# Fitting a helical minibinder to the strand face of a DGC domain protein

## The starting pose

The target was a DGC domain protein from Methanomicrobiales, and the binder was a minibinder of 67 residues. Structures and outcomes alike came from computer prediction; nothing here was tested in an assay.

Target sequence: MPIVLITCSGLSNVGRLTEQVGRQILTRRPGRVEWVRAQAGPKAIADAVAEASCVFVLDGCKDCCGSKKADEAGVKPSIRLMATKLGIVKDSRAEVRYDEIEAIQNATDLL

Starting binder: MKEEIIAIYEEPMEPEDFEMFRNGVRAMDDPWPIAAAVNMAIHMTPLTDEERRELKRYLAELKRRIN

Backbone model:
């Protein structure tokens, strides 16, 4: 029974963090999590969740790109993690820092 | 176990986030998604030391059931 993980597709540090976590989760547990980027659009999200029982959203910030795309798809997430709630500061010019990667990895460890 | 876990988050979690979490966890039957959600919620919620310890105990039990 797959979990669908929806990640923010932004180019800021927080958007890149959510995407990096999506890639790591696929490596860590292949075949158990279906990763969908918000950029793929509401149709792709709806298709992915049609057979899923659990929907996790990983948003970078208050803009809630992943959550908004899920809403457009008629999907109710089971839980949303916002990277800025972990103390990560959104900065479109900043490189992703190791402590920021570690914080979001710890929060998503069991996916 | 799910209702006990859910109840701990009611006060410290923002109301909109709590409603989502409660409804989501109630719909879960597999210990794996439940554990993943609880772990994520631990990191995003301002918890007292006692709440964190109690939730970590529940999380350890869920992890045992995943296998």
């Amino acid at each position: 029974m797959p979990i669908v993980l929806i990640t923010c597709s932004g180019l800021s540090n927080v958007g890149r963090l959510t995407e990096q976590v999506g890639r790591q989760i696929l490596t860590r547990r292949p075949g158990r999590v279906e990763w969908v980027r918000a950029q793929a659009g509401p149709k792709a999200i709806a298709d992915a969740v049609a057979e899923a029982s659990c929907v996790f959203v990983l948003d970078g910030c208050k803009d809630c790109c992943g959550s908004k795309k899920a809403d457009e798809a008629g999907v109710k997430p089971s839980i949303r993690l916002m990277a800025t709630k972990l103390g990560i500061v959104k900065d479109s010019r900043a490189e992703v820092r190791y402590d920021e990667i570690e914080a979001i990895q710890n929060a998503t460890d069991l996916l | 176990m799910k209702e006990e876990i859910i109840a701990i988050y009611e006060e410290p979690m923002e109301p909109e986030d709590f409603e989502m979490f409660r409804n989501g966890v109630r719909a879960m039957d597999d210990p794996w998604p439940i554990a993943a959600a609880v772990n994520m919620a631990i990191h995003m919620t301002p918890l007292t030391d006692e709440e964190r310890r109690e939730l970590k105990r529940y999380l350890a039990e869920l992890k045992r059931r995943i296998n």

In the modelled pose, helix 3 of the binder lay across a greasy patch on the target's strands. A36, A37 and M40 packed there against the target's F56, with I79 and L81 close by. At the start of the helix, W32 and P33 covered the target's I3. Farther along, N39 hydrogen-bonded through its side chain to the backbone of the target's N106 and A107, and H43 packed on the same two residues.

Helix 2 covered another edge, where D17 formed salt bridges with the target's R80 and K85, and M20 and F21 packed near I79. M28, in the loop between these helices, reached the target's C54 and F56. From helix 4, K63 touched L110. Each variant below was built on the running best, which at first was this design.

## The middle and first turn of helix 3

The first variant carried A36→L, and the substitution was predicted to weaken binding severely. A36 had sat against the target's F56, L110 and L111, a small side chain in close quarters. With leucine, the model no longer gave a trustworthy placement, so the new contacts can't be read. The likely problem is size: leucine probably needed more room than the site offered. The starting design stayed the running best.

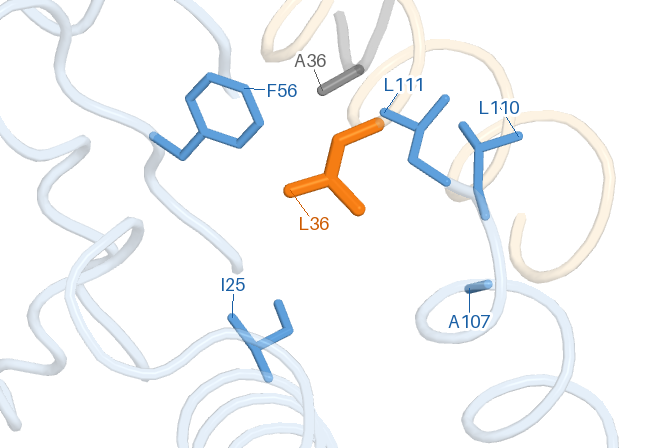
Close-up of A36→L, with the old side chain in gray, the new one in orange and the target's I25, F56, A107, L110 and L111 in blue. Dashes in these pictures mark polar contacts in a single prediction; the description keeps to bonds found in a majority of the models.

Next came D17→Y/W32→L, a pair predicted to be harmless, leaving binding about where it was. Y17 gave up the salt bridges of D17 and packed on the target's K85, while the binder's E14 picked up a salt bridge to that lysine. L32 kept contact with the target's I3 and R32 but lost V33, L111 and the tryptophan's hydrogen bond to the backbone of L110. Gains and losses may have offset each other, though the pair can't show what either change did alone. It was not carried forward.

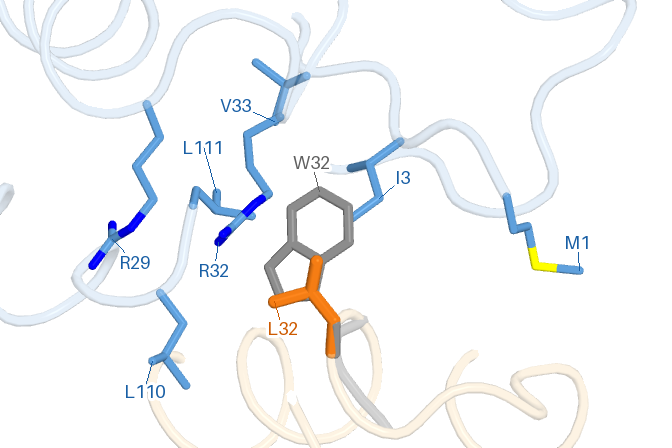
Close-up of W32→L, with the target's M1, I3, R29, R32, V33, L110 and L111.

The variant G24→A/A37→E followed, and the modelled interface deteriorated badly. G24 had only brushed the target's S78, whereas A37 had packed on F56 and I79. Neither new side chain could be placed with confidence. A charged glutamate facing two greasy residues is a plausible cause, but the change at G24 came with it, so the blame can't be assigned. The starting design remained in place.

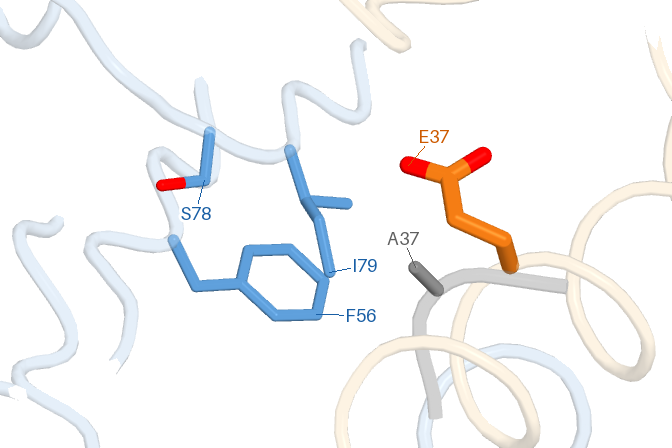
Close-up of A37→E, with the target's F56, S78 and I79.

## The edge around R80 and K85

D17→Y/M44→Q was predicted to strengthen binding, and this variant became the running best. Y17 now packed on the target's R80 and K85, and its side chain hydrogen-bonded to the backbone of R80. M44 had packed only on L81. Q44 kept that contact, added K85, and hydrogen-bonded through its side chain to the backbone of R80 and M82. Polar side chains that also offer some packing seem to suit this edge, where charged residues border greasy ones. The two substitutions came together, so neither can claim the gain.

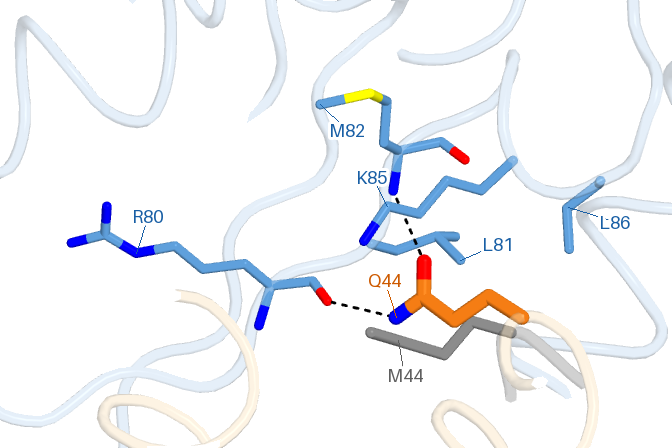
Close-up of M44→Q, with the target's R80, L81, M82, K85 and L86.

With E14→D/F21→Y, a large predicted loss followed. E14 had formed a salt bridge with the target's K85, and the shorter aspartate made no steady contact. Y21, by contrast, packed on S78 and I79, more than F21 had managed. Losing the charge pairing may have hurt, since aspartate has the same charge but less reach. Even so, the two changes were never separated, and the running best was unchanged.

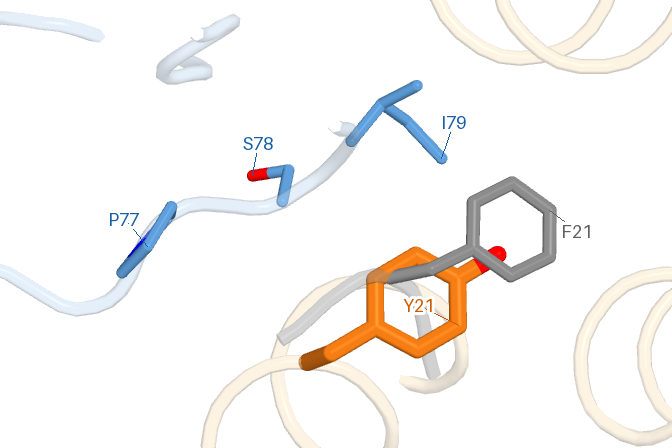
Close-up of F21→Y, with the old binder laid onto the new pose and the target's P77, S78 and I79.

Y17→E, tried alone, was expected neither to help nor to hurt. The tyrosine's hydrogen bond and its packing on R80 and K85 gave way to a salt bridge between E17 and the target's K85, while E14 lost its own bridge to that lysine. One acid may simply have taken over from the other. The running best kept its tyrosine.

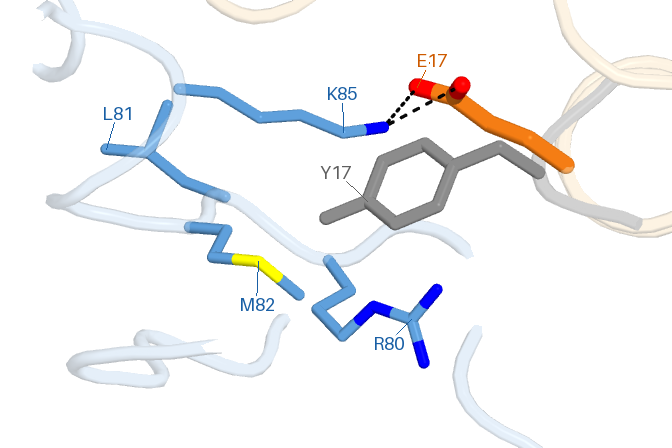
Close-up of Y17→E, with the target's R80, L81, M82 and K85.

## From the strand face to N106 and A107

E14→S/A36→V was predicted to be very harmful. Before the change, E14 paired with the target's K85 and A36 packed against F56, L110 and L111. Afterward, neither new residue had a reliable position. Valine is larger than alanine, and serine can't replace glutamate's charge, so either change could have contributed. This variant was dropped.

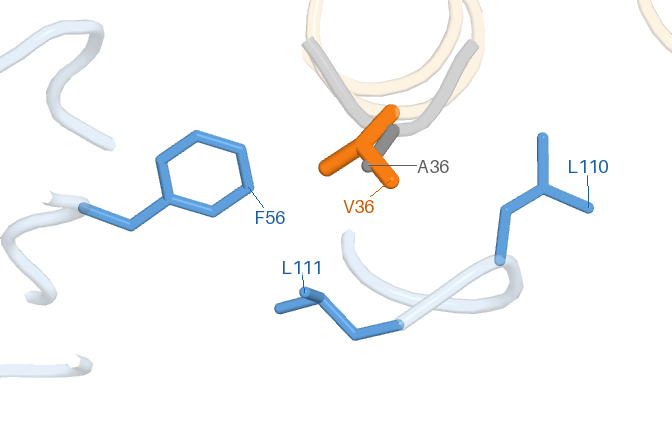
Close-up of A36→V, with the target's F56, L110 and L111.

The variant M20→R/N67→R also brought a large predicted loss, and the whole pose shifted. M20 had packed on the target's R80, but R20 held no steady contact. N67 had touched nothing, and R67 ended up near the target's R29, which carries the same charge. Repulsion between positive charges is a reasonable suspicion at both sites, though the pair doesn't show which mattered more. The running best stood.

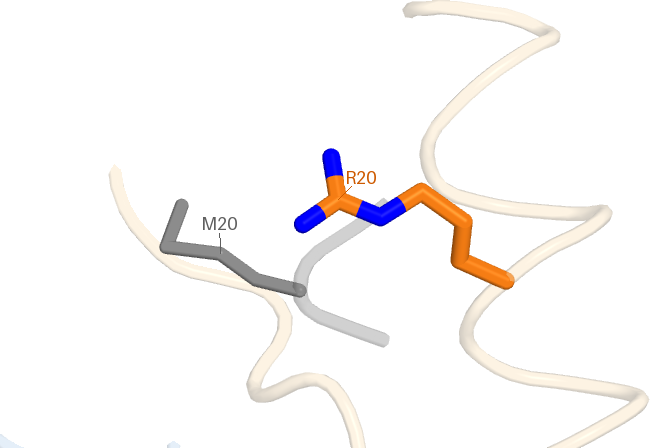
Close-up of M20→R, with the old binder laid onto the new pose and no target residue near enough to be drawn.

A35→M left predicted binding about level. Where A35 had grazed the target's L110, the longer methionine packed on it. At the same time, A36 and K63 lost their own contacts with L110, so the added bulk may only have replaced packing that was already there. Alanine stayed at this position.

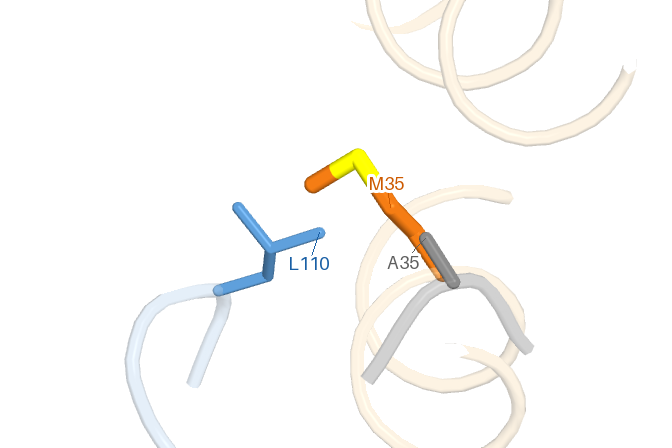
Close-up of A35→M, with the target's L110.

H43→N/Q44→T was predicted to weaken binding by a wide margin. H43 had packed on the target's N106 and A107, while Q44 had hydrogen-bonded to the backbone of R80 and M82 and packed on L81 and K85. Neither replacement was placed reliably. Both are smaller than the residues they replaced and may have reached less of the target, but their separate effects are unknown. The running best kept H43 and Q44.

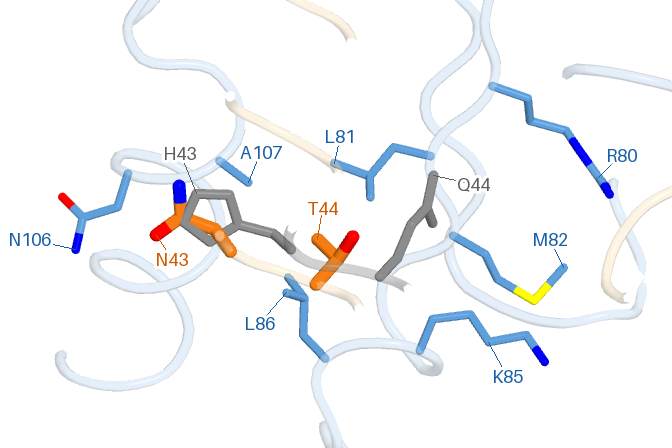
Close-up of Q44→T and H43→N, with the target's R80, L81, M82, K85, L86, N106 and A107.

## Helix 2 and its neighboring loops

G24→M, a single substitution, was expected to hurt badly. G24 had barely met the target's P77 and I79. M24 packed on C54 instead, the pose shifted, and M28 lost its contacts with C54, F56 and I79. The large new side chain appears to have displaced M28 from its place. The glycine was retained.

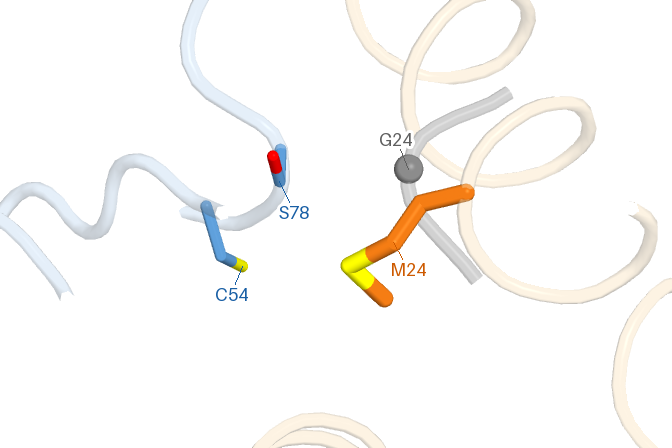
Close-up of G24→M, with the old binder laid onto the new pose and the target's C54 and S78.

E11→K came next, and it was predicted to be helpful, so the variant became the running best. Neither E11 nor K11 made steady contact with the target. Elsewhere, M20 gained packing on P77 and I79 and F21 gained I79, while M28 lost I79 and A37 lost F56. These mixed shifts don't explain the gain.

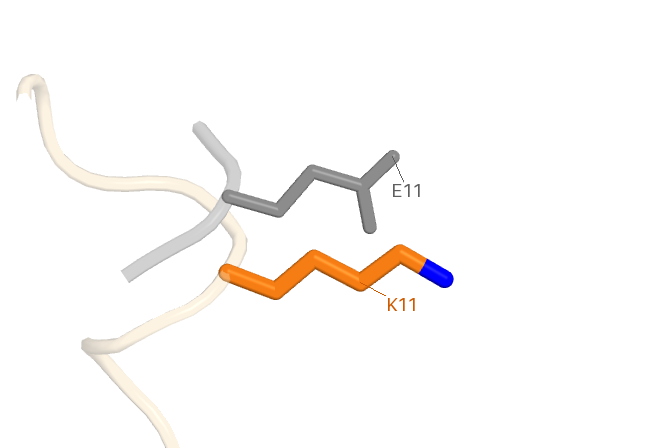
Close-up of E11→K, with no target residue near enough to be drawn.

For Y17→N/K63→N, the prediction was a plain loss. N17 kept a hydrogen bond to the target's R80 but not the tyrosine's packing, and N63 only grazed L110, where K63 had packed. Asparagine is smaller than either original residue, so reduced packing is a fair guess for the pair as a whole. Both original side chains stayed.

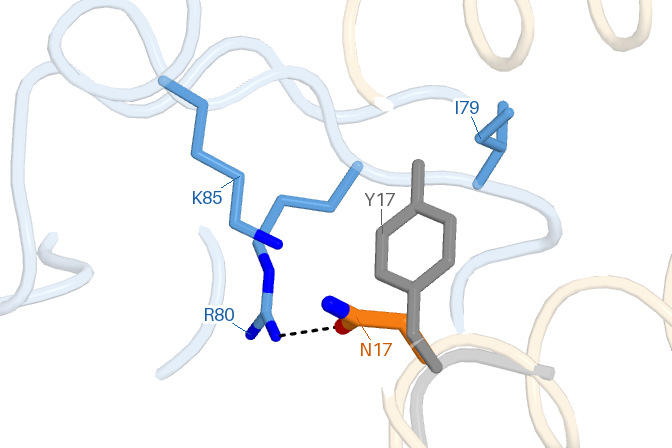
Close-up of Y17→N, with the target's I79, R80 and K85.

## The helix 3 face and the tyrosine edge

N39→L alone brought a large predicted loss. The side chain of N39 had hydrogen-bonded to the backbone of the target's N106 and A107. Leucine can't form such bonds, which probably matters here, although its modelled position was too uncertain to show what replaced them. The running best kept its asparagine.

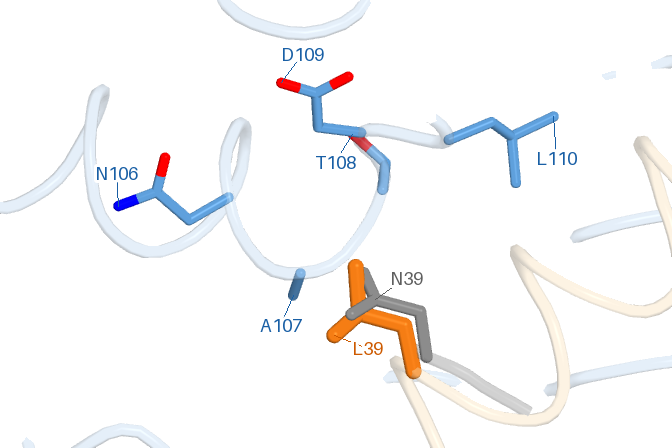
Close-up of N39→L, with the target's N106, A107, T108, D109 and L110.

A37→G/K63→E was predicted to leave binding much as it was. G37 only skimmed the target's F56 and I79, where A37 had packed on I79, yet E63 still packed on L110 as K63 had. M28, N39 and M40 each gained a contact, which may have made up for the thinner packing at position 37. Neither substitution was carried forward.

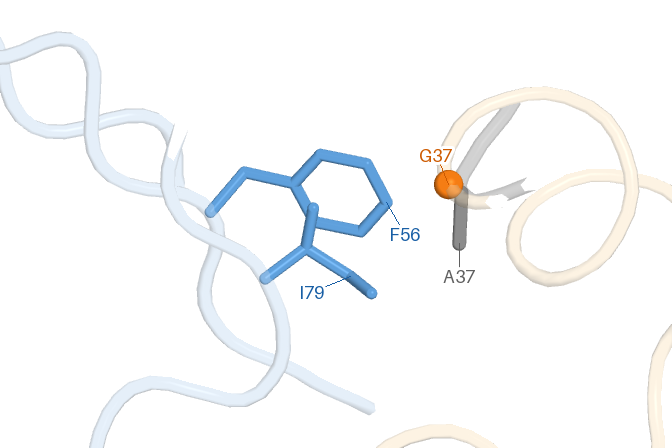
Close-up of A37→G, with the target's F56 and I79.

With Y17→F/A41→M, the modelled interface deteriorated, though not drastically. F17 still packed on the target's R80 and K85 but lost the hydrogen bond to the backbone of R80, because phenylalanine lacks tyrosine's hydroxyl. A41 had only brushed I79, and M41 found no steady contact. The missing hydroxyl may have counted, but the change at A41 clouds the comparison. Y17 and A41 remained.

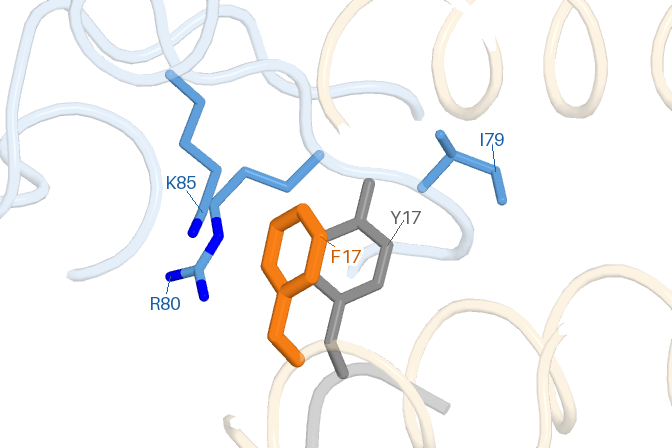
Close-up of Y17→F, with the target's I79, R80 and K85.

## Helix 4, M20 and the start of helix 3

R57→A had no appreciable predicted effect. Neither side chain touched the target steadily, which fits a position outside the interface. The running best kept its arginine.

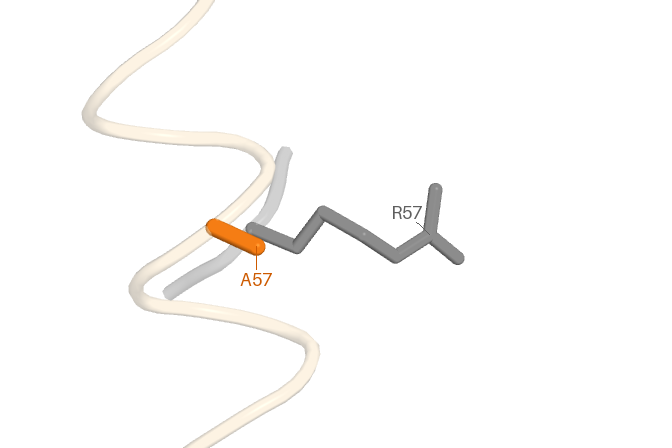
Close-up of R57→A, with no target residue near enough to be drawn.

M20→F was predicted to weaken binding. M20 had packed on the target's P77, I79 and R80, whereas F20 kept only R80. Nearby, Y17 lost its hydrogen bond to the backbone of R80, and both F21 and M40 lost I79. The rigid aromatic ring may have fitted less well than methionine's flexible chain. The methionine was kept.

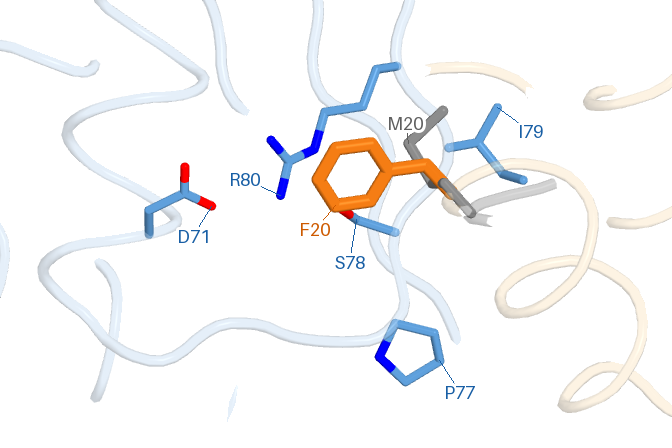
Close-up of M20→F, with the target's D71, P77, S78, I79 and R80.

W32→L, now tried alone on the running best, brought a predicted gain and was carried forward. W32 had packed on the target's I3, R32 and V33 and hydrogen-bonded to the backbone of L110. L32 packed on just R32 and L110, and A36 lost its contact with L110. Fewer contacts don't explain a gain, though a smaller side chain may sit more easily here. The earlier pairing with D17→Y, made before Q44 and K11 were present, had shown no such benefit.

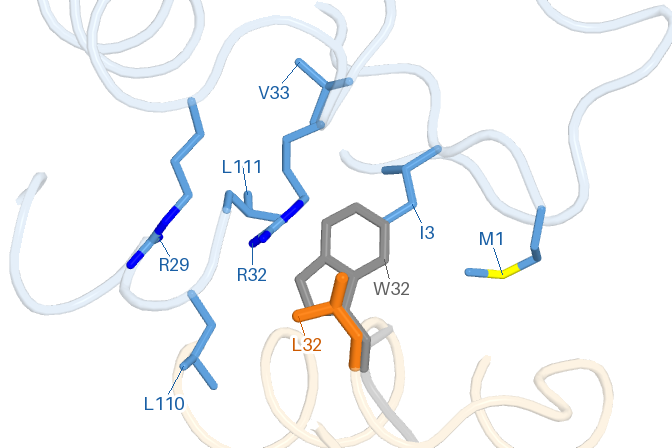
Close-up of W32→L, with the target's M1, I3, R29, R32, V33, L110 and L111.

## The final interface and what it asks for

The overall best was this last design, which combined D17→Y, M44→Q, E11→K and W32→L. Its predicted binding was far stronger than that of the starting design, and its modelled interface was confident.

Final binder: MKEEIIAIYEKPMEPEYFEMFRNGVRAMDDPLPIAAAVNMAIHQTPLTDEERRELKRYLAELKRRIN

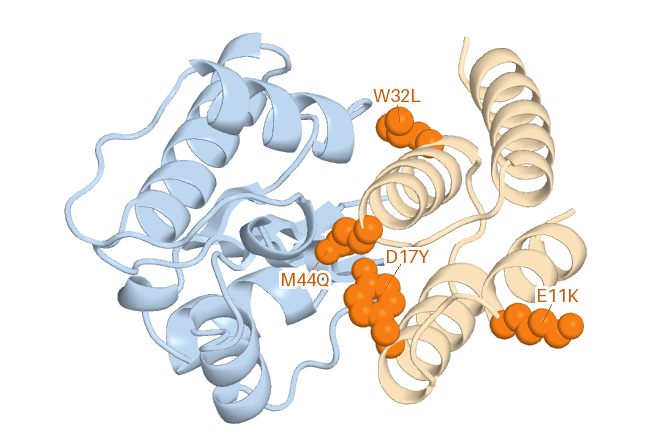
The whole final complex, with the target in pale blue, the binder in pale orange and the side chains that differ from the start shown as orange spheres.

The predictions favor a binder that keeps helix 3 slim where it crosses the target's strands. Position 36 wants alanine: leucine alone was very harmful, and valine failed in a pair. Position 37 also seems to want something small and uncharged, since glycine was tolerated in one pair and glutamate appeared in a failed one. At position 24 on helix 2, glycine is the safe choice, because methionine there disturbed the whole pose.

The target's N106 and A107 call for a polar side chain at position 39, where asparagine bonds to their backbone and leucine was very harmful. H43 packs beside it and is best left alone, though its only replacement was tested alongside a change at Q44.

Around the target's R80 and K85, the predictions favor polar or acidic groups that can also pack. Q44 does both, but its gain arrived together with Y17. At position 17, tyrosine and glutamate performed alike, while asparagine and phenylalanine appeared only in weaker pairs. E14 probably helps by pairing with K85, although both of its replacements were tested in company.

Position 20 favors flexible, uncharged methionine over phenylalanine, and arginine is a poor prospect beside R80. Position 32 favors leucine over tryptophan in the later background, a reminder that a substitution's value can depend on what surrounds it. K63 packs on L110 and pairs with the target's D109 in the final model, yet glutamate was tolerated there in a pair, so the lysine's charge may not be essential.

Away from the contacts, R57 could be changed freely, while E11→K helped for reasons the model doesn't reveal. What to avoid is clearer: bulk at positions 24 and 36, a greasy side chain at 39 and, more tentatively, negative charge at 37 or added positive charge near R80.